The binding site on this copper chaperone from Candidatus Kryptonia poses a problem of mixed chemistry. A helical face crowded with acidic side chains runs into loops that offer backbone groups and a lysine, with a histidine and a cysteine nearby. An antibody must accommodate these charges and polar groups while still finding surface to pack against. All structures and binding outcomes described here come from computation, and none from experiment.

Target sequence: MNKLTLTVEGMTCHHCEMTIEKAVKQLKNVVSAKADHMNKTLEIIYTGELKIDDVKQKVEEVGYKVLV

Starting antibody Fv: VH: QVQLKQSGPGLVQPSQSLSITCTVSGFSLTEHSVHWVRQSPGKGLEWLGVIYTLGRASYNTPFTSRLSINKDNSKSQVFFKMNSLQSNDTAIYYCARLAYPGQRSFDYWGQGTLVTVSA VL: DILLTQSPVILSVSPGERVSFSCRASQSVYNFLHWYQQRTNGSPRLLIKYASELADGIPSRFSGSGSGTDFTLSINSVESEDIADYYCQQVSGIPLTFGAGTKLELK

Structure prediction before any mutation:
Amino acid sequence: MNKLTLTVEGMTCHHCEMTIEKAVKQLKNVVSAKADHMNKTLEIIYTGELKIDDVKQKVEEVGYKVLV
Amino acid sequence: QVQLKQSGPGLVQPSQSLSITCTVSGFSLTEHSVHWVRQSPGKGLEWLGVIYTLGRASYNTPFTSRLSINKDNSKSQVFFKMNSLQSNDTAIYYCARLAYPGQRSFDYWGQGTLVTVSA
Amino acid sequence: DILLTQSPVILSVSPGERVSFSCRASQSVYNFLHWYQQRTNGSPRLLIKYASELADGIPSRFSGSGSGTDFTLSINSVESEDIADYYCQQVSGIPLTFGAGTKLELK
Repeated sequence: MNKLTLTVEGMTCHHCEMTIEKAVKQLKNVVSAKADHMNKTLEIIYTGELKIDDVKQKVEEVGYKVLV
Repeated sequence: QVQLKQSGPGLVQPSQSLSITCTVSGFSLTEHSVHWVRQSPGKGLEWLGVIYTLGRASYNTPFTSRLSINKDNSKSQVFFKMNSLQSNDTAIYYCARLAYPGQRSFDYWGQGTLVTVSA
Repeated sequence: DILLTQSPVILSVSPGERVSFSCRASQSVYNFLHWYQQRTNGSPRLLIKYASELADGIPSRFSGSGSGTDFTLSINSVESEDIADYYCQQVSGIPLTFGAGTKLELK
């Protein structure tokens, strides 16, 4: 399994974390997602291929931003 | 200063298409998504769809077959096109900027475009 | 779709009075609820973010409270410039939805 860790801006609470995690889990090949508003991180465990732009898009859809 | 300016009012005949250009200034379309909302006496404020910073669009389900939203980042323009208009599509159409991350609010709105679909 | 029910439809008050607007959601939207003001012939104006946070440039006489399904917008001393329609908006689910609005008028 592969691991991706991204920086996400705009998370302020546990509900922000849950919202982002739920959105990212909708992507194909995502096994798990863990967001941490204290560290501004999103950790994704996935199989096969995962496009970074698809993750960025899902995060934007729920009102947050992946930092490049 | 942030501004969204919409193309002028329109009279549209039934079954024809509506096109509105939203020209933005004071921010980049690569940093903020732009949403479309209409306001009608029958349905009030109704969210229509969005063009995201990466150029993909999403539409409210009733409009997926006839709504297209595109943009040109270099011209700071968002293009709204809706086909097959009927009289119940008469409304004021707004473009609105989504506030920067974590807020998920529409902090700046265009002036609105009154669209009248003749009977 | 998440339904937002605003009440009352019309509020009539005298200048200087405190007024409250109600918005109820058909399911929990947590604090993902915003309030907008719309004056006659104007575009919507963001007032309150996340149920309780004042938007930039909004006078402190405005406040918001609530979470989950029940939300309140308050004006602690109504001024004539506050005559407008007021809408709540949820951003917890897609599609984004608005309430039908409450009209504020002066007696």

Numbering is sequential along each chain. Antibody residues carry H: for heavy or L: for light, and residues without a prefix belong to the target. The baseline is the best design so far, and each mutant is made from it and compared with it.

In the starting model, CDR-H2 meets the acidic helix through H:Y52, H:T53 and H:R56. CDR-H3 reaches E9 and the turn at V62 and G63, while L:Y30 and L:F32 of CDR-L1 rest against H15.

The mutant H:Y52H with H:R56H ranks far worse than the baseline. H:Y52 lies across Q57, E60 and E61, and H:R56 forms a salt bridge with D54 while leaning on Q57. The mutant cannot be placed reliably, so its contacts are unknown. Histidine is shorter than either residue and mostly uncharged, which may cost both packing and charge pairing.

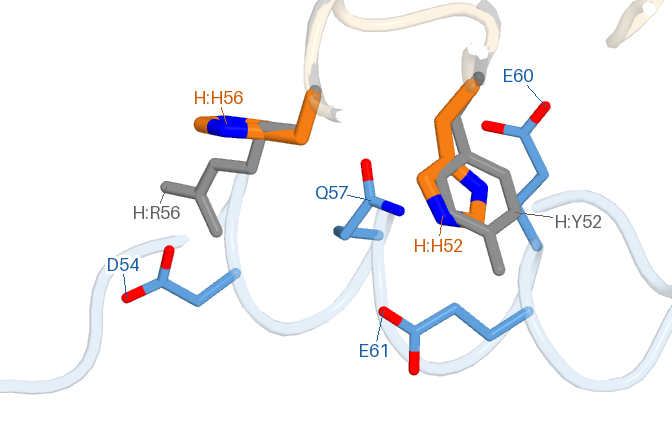
H:Y52H and H:R56H overlaid on the earlier pose near D54, Q57, E60 and E61, with old side chains gray, new ones orange and target residues blue. Dashes in these pictures mark polar contacts in a single prediction; only those that persist from model to model count as bonds in the text.

Combining H:T53D and H:G102A is computed to be strongly unfavorable. H:T53 hydrogen-bonds to E60 through both backbone and side chain, and H:G102 makes a backbone-to-backbone hydrogen bond with G63. No dependable pose emerges. Aspartate could repel E60, and the alanine methyl could crowd the close approach to G63.

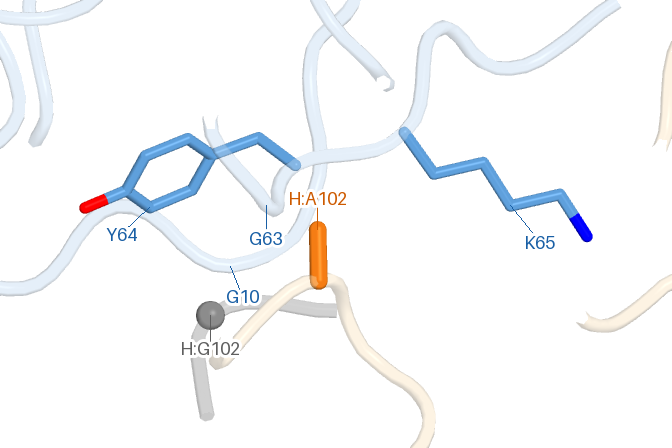
H:G102A overlaid on the earlier pose, with G10, G63, Y64 and K65.

H:Y52F, H:Y100I and L:Y30S together score below the baseline. The three tyrosines contact the acidic helix, K65 (faintly) and H15, respectively, and the mutant's placement is uncertain. Position H:52 loses only a hydroxyl, whereas the others lose their rings, but the effects cannot be separated.

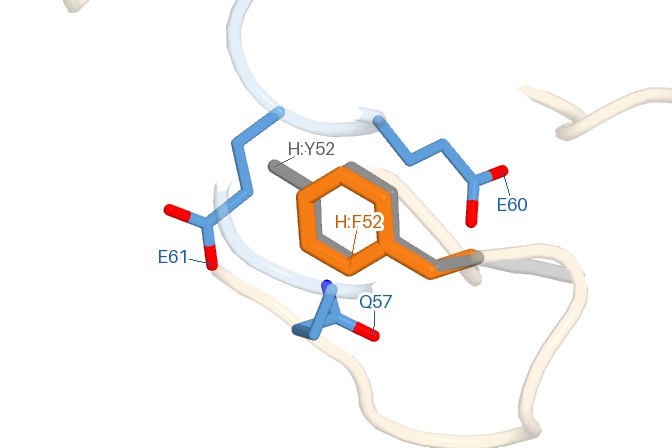
H:Y52F overlaid on the earlier pose, with Q57, E60 and E61.

The pair H:Y52S and H:R104T is predicted to be highly deleterious. H:R104 covers V62 and G63 and hydrogen-bonds to the V62 backbone, while H:Y52 covers the neighboring helix. Two small hydroxyl-bearing side chains probably cannot fill that space, and the model finds no convincing arrangement.

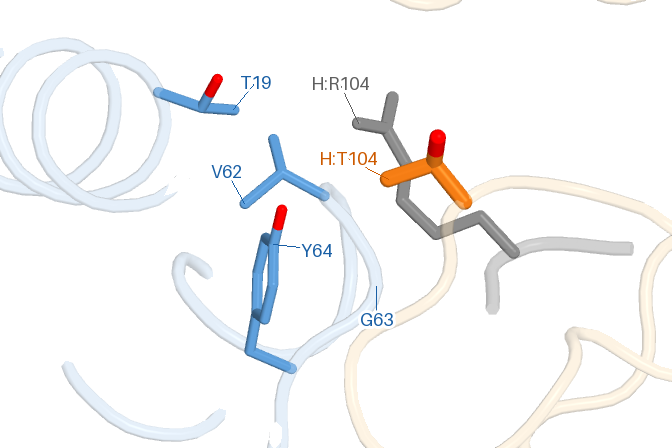
H:R104T with T19, V62, G63 and Y64.

Introducing H:S33Y, H:T53H and H:Q103L is expected to hurt substantially. H:S33 only grazes E60, and H:Q103 grazes G63. The pose becomes unreliable, possibly because two new rings crowd E60 and disturb its hydrogen bonds with position H:53.

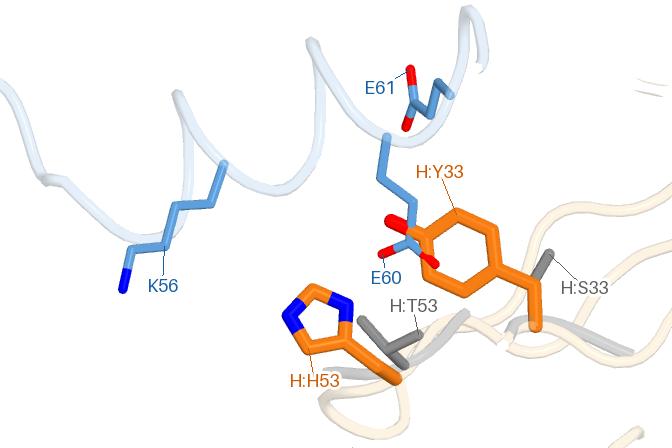
H:T53H and H:S33Y overlaid on the earlier pose, with K56, E60 and E61.

With H:Y100H, H:P101V and H:R104K, the design ranks much worse. These CDR-H3 positions ordinarily touch K65, E9 and the V62–G63 turn, but the mutant has no trustworthy pose. Lysine keeps the charge of arginine without its flat guanidinium group, and replacing proline may loosen the loop.

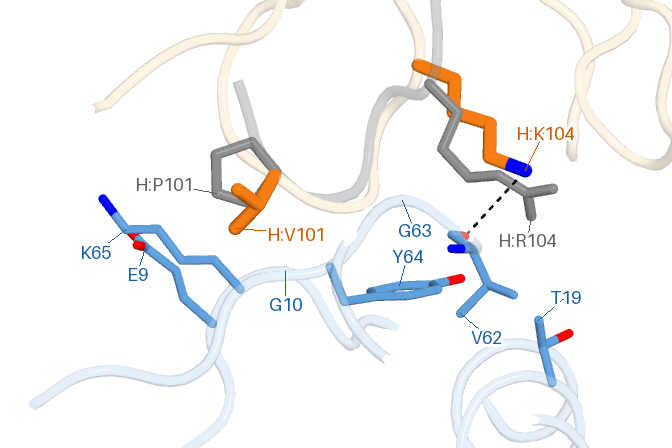
H:R104K and H:P101V with E9, G10, T19, V62, G63, Y64 and K65.

The combination of H:T53R, H:G102H and L:Y30P scores far below the baseline. It alters the hydrogen-bonding partners of E60 and G63 and removes a ring from H15, leaving the binding geometry unresolved. Arginine might seem suited to E60, but it may be too long to stand in for a closely fitted threonine.

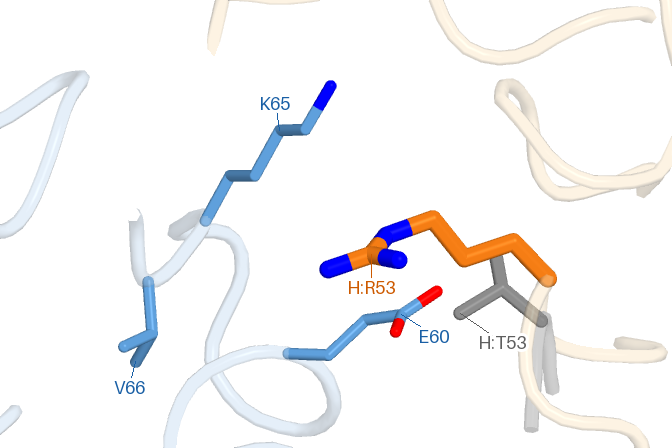
H:T53R with E60, K65 and V66.

H:R104F with L:Y30F ranks better and becomes the baseline. H:F104 still packs against V62 and G63, although the hydrogen bond to the V62 backbone is gone, and L:F30 keeps the contact with H15. Both mutations remove polar groups while retaining a flat surface, suggesting that coverage matters more than hydrogen bonding at these spots. Neither can be credited alone.

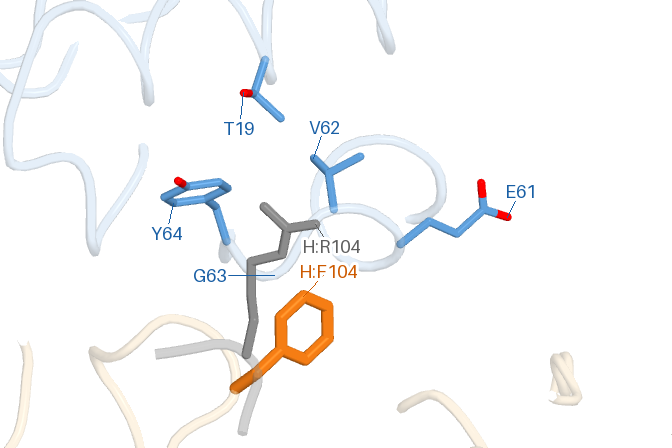
H:R104F with T19, E61, V62, G63 and Y64.

The triple mutant H:Y52R, H:Q103D and L:F30L is computed to be markedly unfavorable. In the baseline, H:Q103 now lies against Y64 and hydrogen-bonds to it, while the other two residues present rings to the acidic helix and H15. The mutant yields no credible pose. Flexible arginine and branched leucine may be poor substitutes for those rings, and aspartate adds negative charge near an acidic site.

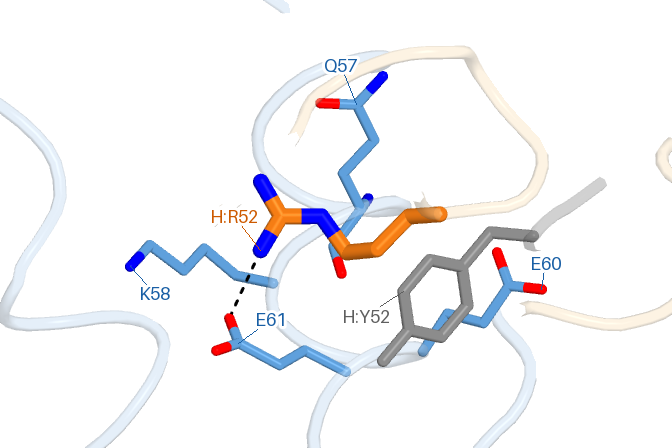
H:Y52R with Q57, K58, E60 and E61.

L:F32H, L:A55V and L:V91G are together predicted to be beneficial, and all are retained. L:F32 packs against H15 and C16, whereas L:H32 only brushes them, along with T12 and Y64. Positions L:55 and L:91 make no persistent target contact before or after. The contacts do not explain the gain, which could arise indirectly from how the loops settle.

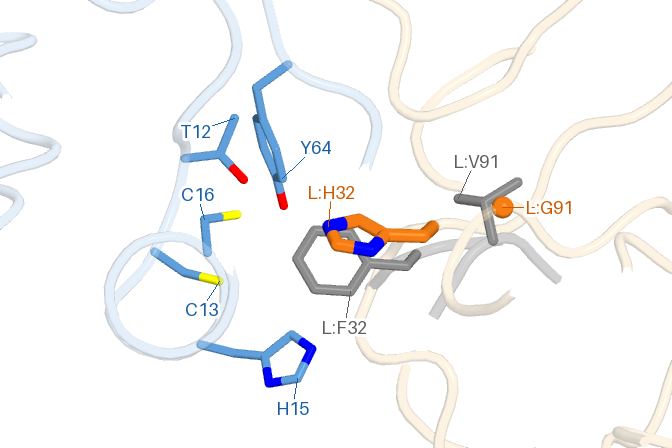
L:F32H and L:V91G with T12, C13, H15, C16 and Y64.

Substituting H:Y52R, H:Y100G and H:F104T ranks far worse. At this stage H:Y100 hydrogen-bonds to E60 and rests on K65, so the mutations remove aromatic rings from the helix, K65 and the V62–G63 turn at once. That loss of surface plausibly accounts for the absence of a well-defined pose.

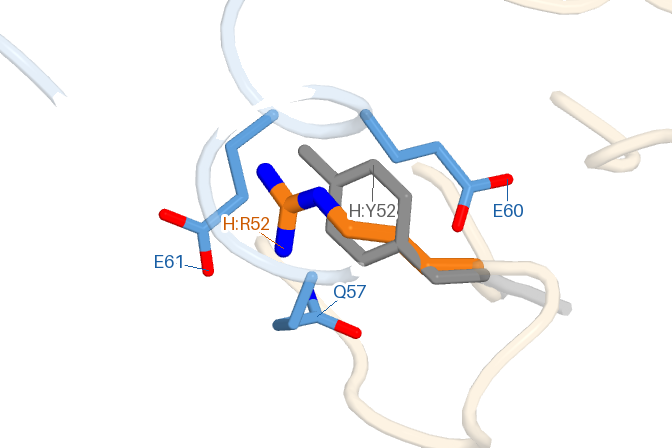
H:Y52R overlaid on the earlier pose, with Q57, E60 and E61.

H:F104E paired with L:F30Q is expected to hurt badly. The phenylalanines covering V62, G63 and H15 give way to flexible polar side chains, and the complex is no longer modelled with confidence. Glutamate seems particularly ill suited to a nonpolar contact so near E60 and E61.

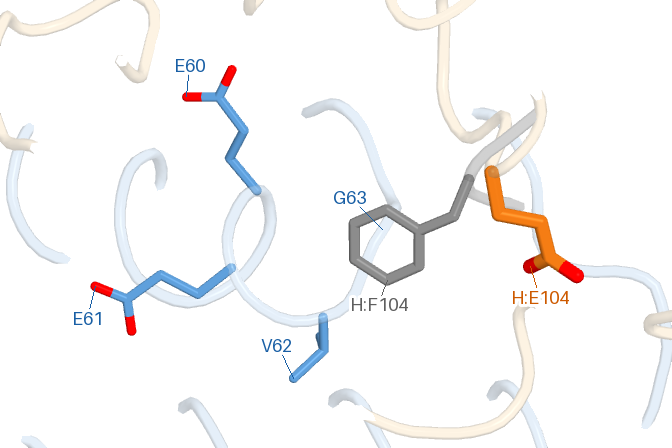
H:F104E overlaid on the earlier pose, with E60, E61, V62 and G63.

The set H:S33T, H:L98I and L:I94L scores above the baseline and replaces it. H:T33 skims E60 as serine did, H:I98 makes no lasting target contact, and L:L94 gains a light touch on E61. Elsewhere, H:L54 comes to rest on K56, and H:Y100 loses its hydrogen bond to E60. These conservative mutations may refine the seating of the loops, though no single contact explains the result.

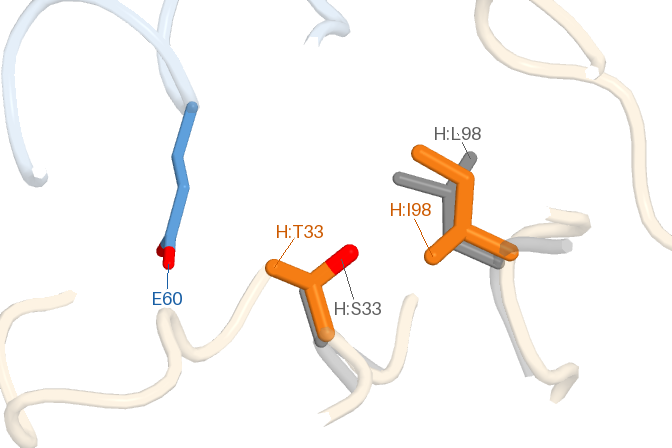
H:S33T and H:L98I with E60.

A mutant carrying H:R56N and H:Y100W is predicted to be deleterious. H:N56 keeps the packing on Q57 and adds a hydrogen bond to it, and H:W100 extends the tyrosine's K65 contact to G63 and Y64. More contact therefore does not ensure a better ranking. Losing positive charge near the acidic helix may matter, although H:R56 shows no salt bridge in this baseline, or tryptophan may fit the loop poorly.

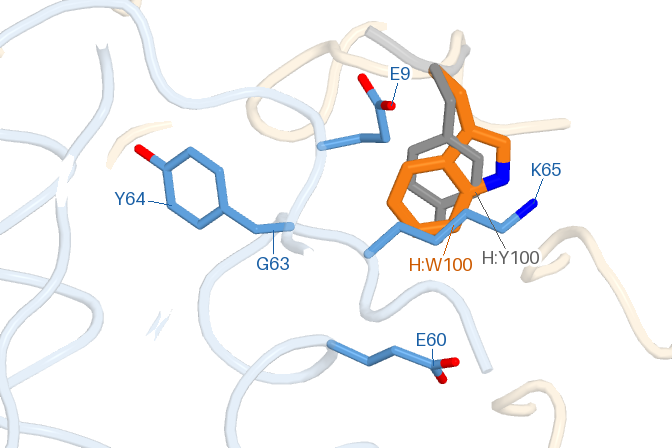
H:Y100W with E9, E60, G63, Y64 and K65.

Together, H:R56L, H:F104S and L:H32Y score well below the baseline, by a wide margin. They remove the arginine beside Q57, strip the ring from V62 and G63, and enlarge a residue lying lightly against H15, C16 and Y64. The resulting pose is too uncertain to interpret, but the outcome matches the other mutants with a small residue at H:104.

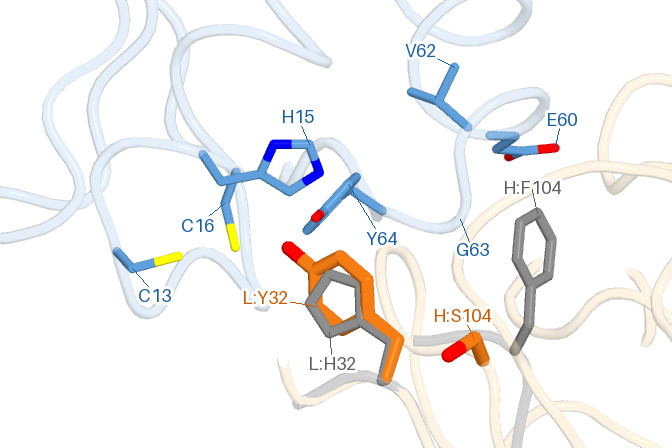
H:F104S and L:H32Y overlaid on the earlier pose, with C13, H15, C16, E60, V62, G63 and Y64.

H:Y100Q with H:Q103T is computed to be favorable, and both mutations are kept. H:Y100 had packed on K65, while H:Q103 had lain against G63 and Y64 and hydrogen-bonded to Y64 and the V62 backbone. Neither replacement holds a steady contact, and H:L54 leaves K56. However, H:T33 now packs against E60, H:P101 meets K65, and H:G102 regains its backbone hydrogen bond with G63. Smaller flanking residues may let the tip of CDR-H3 sit closer.

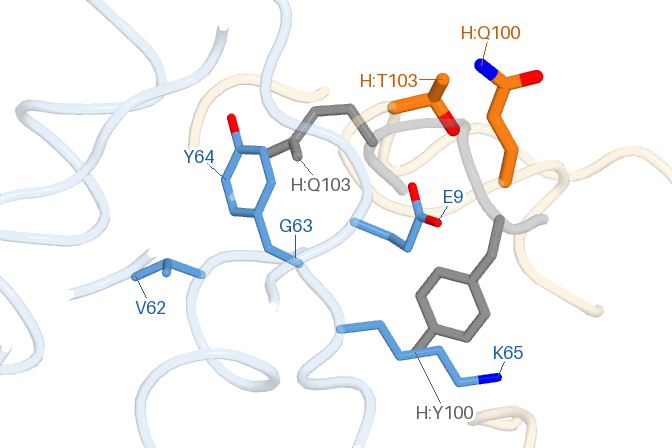
H:Q103T and H:Y100Q with E9, V62, G63, Y64 and K65.

This mutant is the best design overall, ranking far better than the start with a confidently predicted interface. It carries H:S33T, H:L98I, H:Y100Q, H:Q103T, H:R104F, L:Y30F, L:F32H, L:A55V, L:V91G and L:I94L.

Final antibody Fv: VH: QVQLKQSGPGLVQPSQSLSITCTVSGFSLTEHTVHWVRQSPGKGLEWLGVIYTLGRASYNTPFTSRLSINKDNSKSQVFFKMNSLQSNDTAIYYCARIAQPGTFSFDYWGQGTLVTVSA VL: DILLTQSPVILSVSPGERVSFSCRASQSVFNHLHWYQQRTNGSPRLLIKYASELVDGIPSRFSGSGSGTDFTLSINSVESEDIADYYCQQGSGLPLTFGAGTKLELK

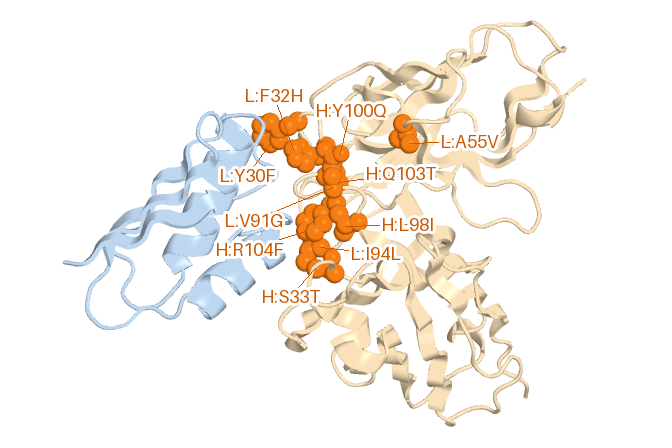
The final complex, with the target pale blue, the antibody pale orange and side chains that differ from the start as orange spheres.

Because every mutant combines mutations, the preferences at single positions remain inferences. On the acidic helix, the predictions favor a tyrosine at H:52 spanning Q57, E60 and E61, a compact hydrogen-bonding threonine at H:53 for E60, and an arginine at H:56 that can pair with D54. Every mutant altering one of these ranks worse. H:T33 on E60 and H:L54 on D53 supply further packing.

Along the adjoining loops, the predictions favor glycine at H:102 for backbone pairing with G63, proline at H:101 against E9 and K65, and an acidic H:E31, which in the final model binds K65 through a salt bridge and a backbone hydrogen bond. Phenylalanine is the preferred cover both for V62 and G63, from H:104, and for H15, from L:30.

The predictions disfavor small or flexible polar replacements for those rings, bulky residues at H:53, any side chain tried at H:102, and added acids near the target's carboxylates. Positions H:100 and H:103 need not contact the target, and modest polar side chains there appear preferable to extra bulk that could displace the loop tip.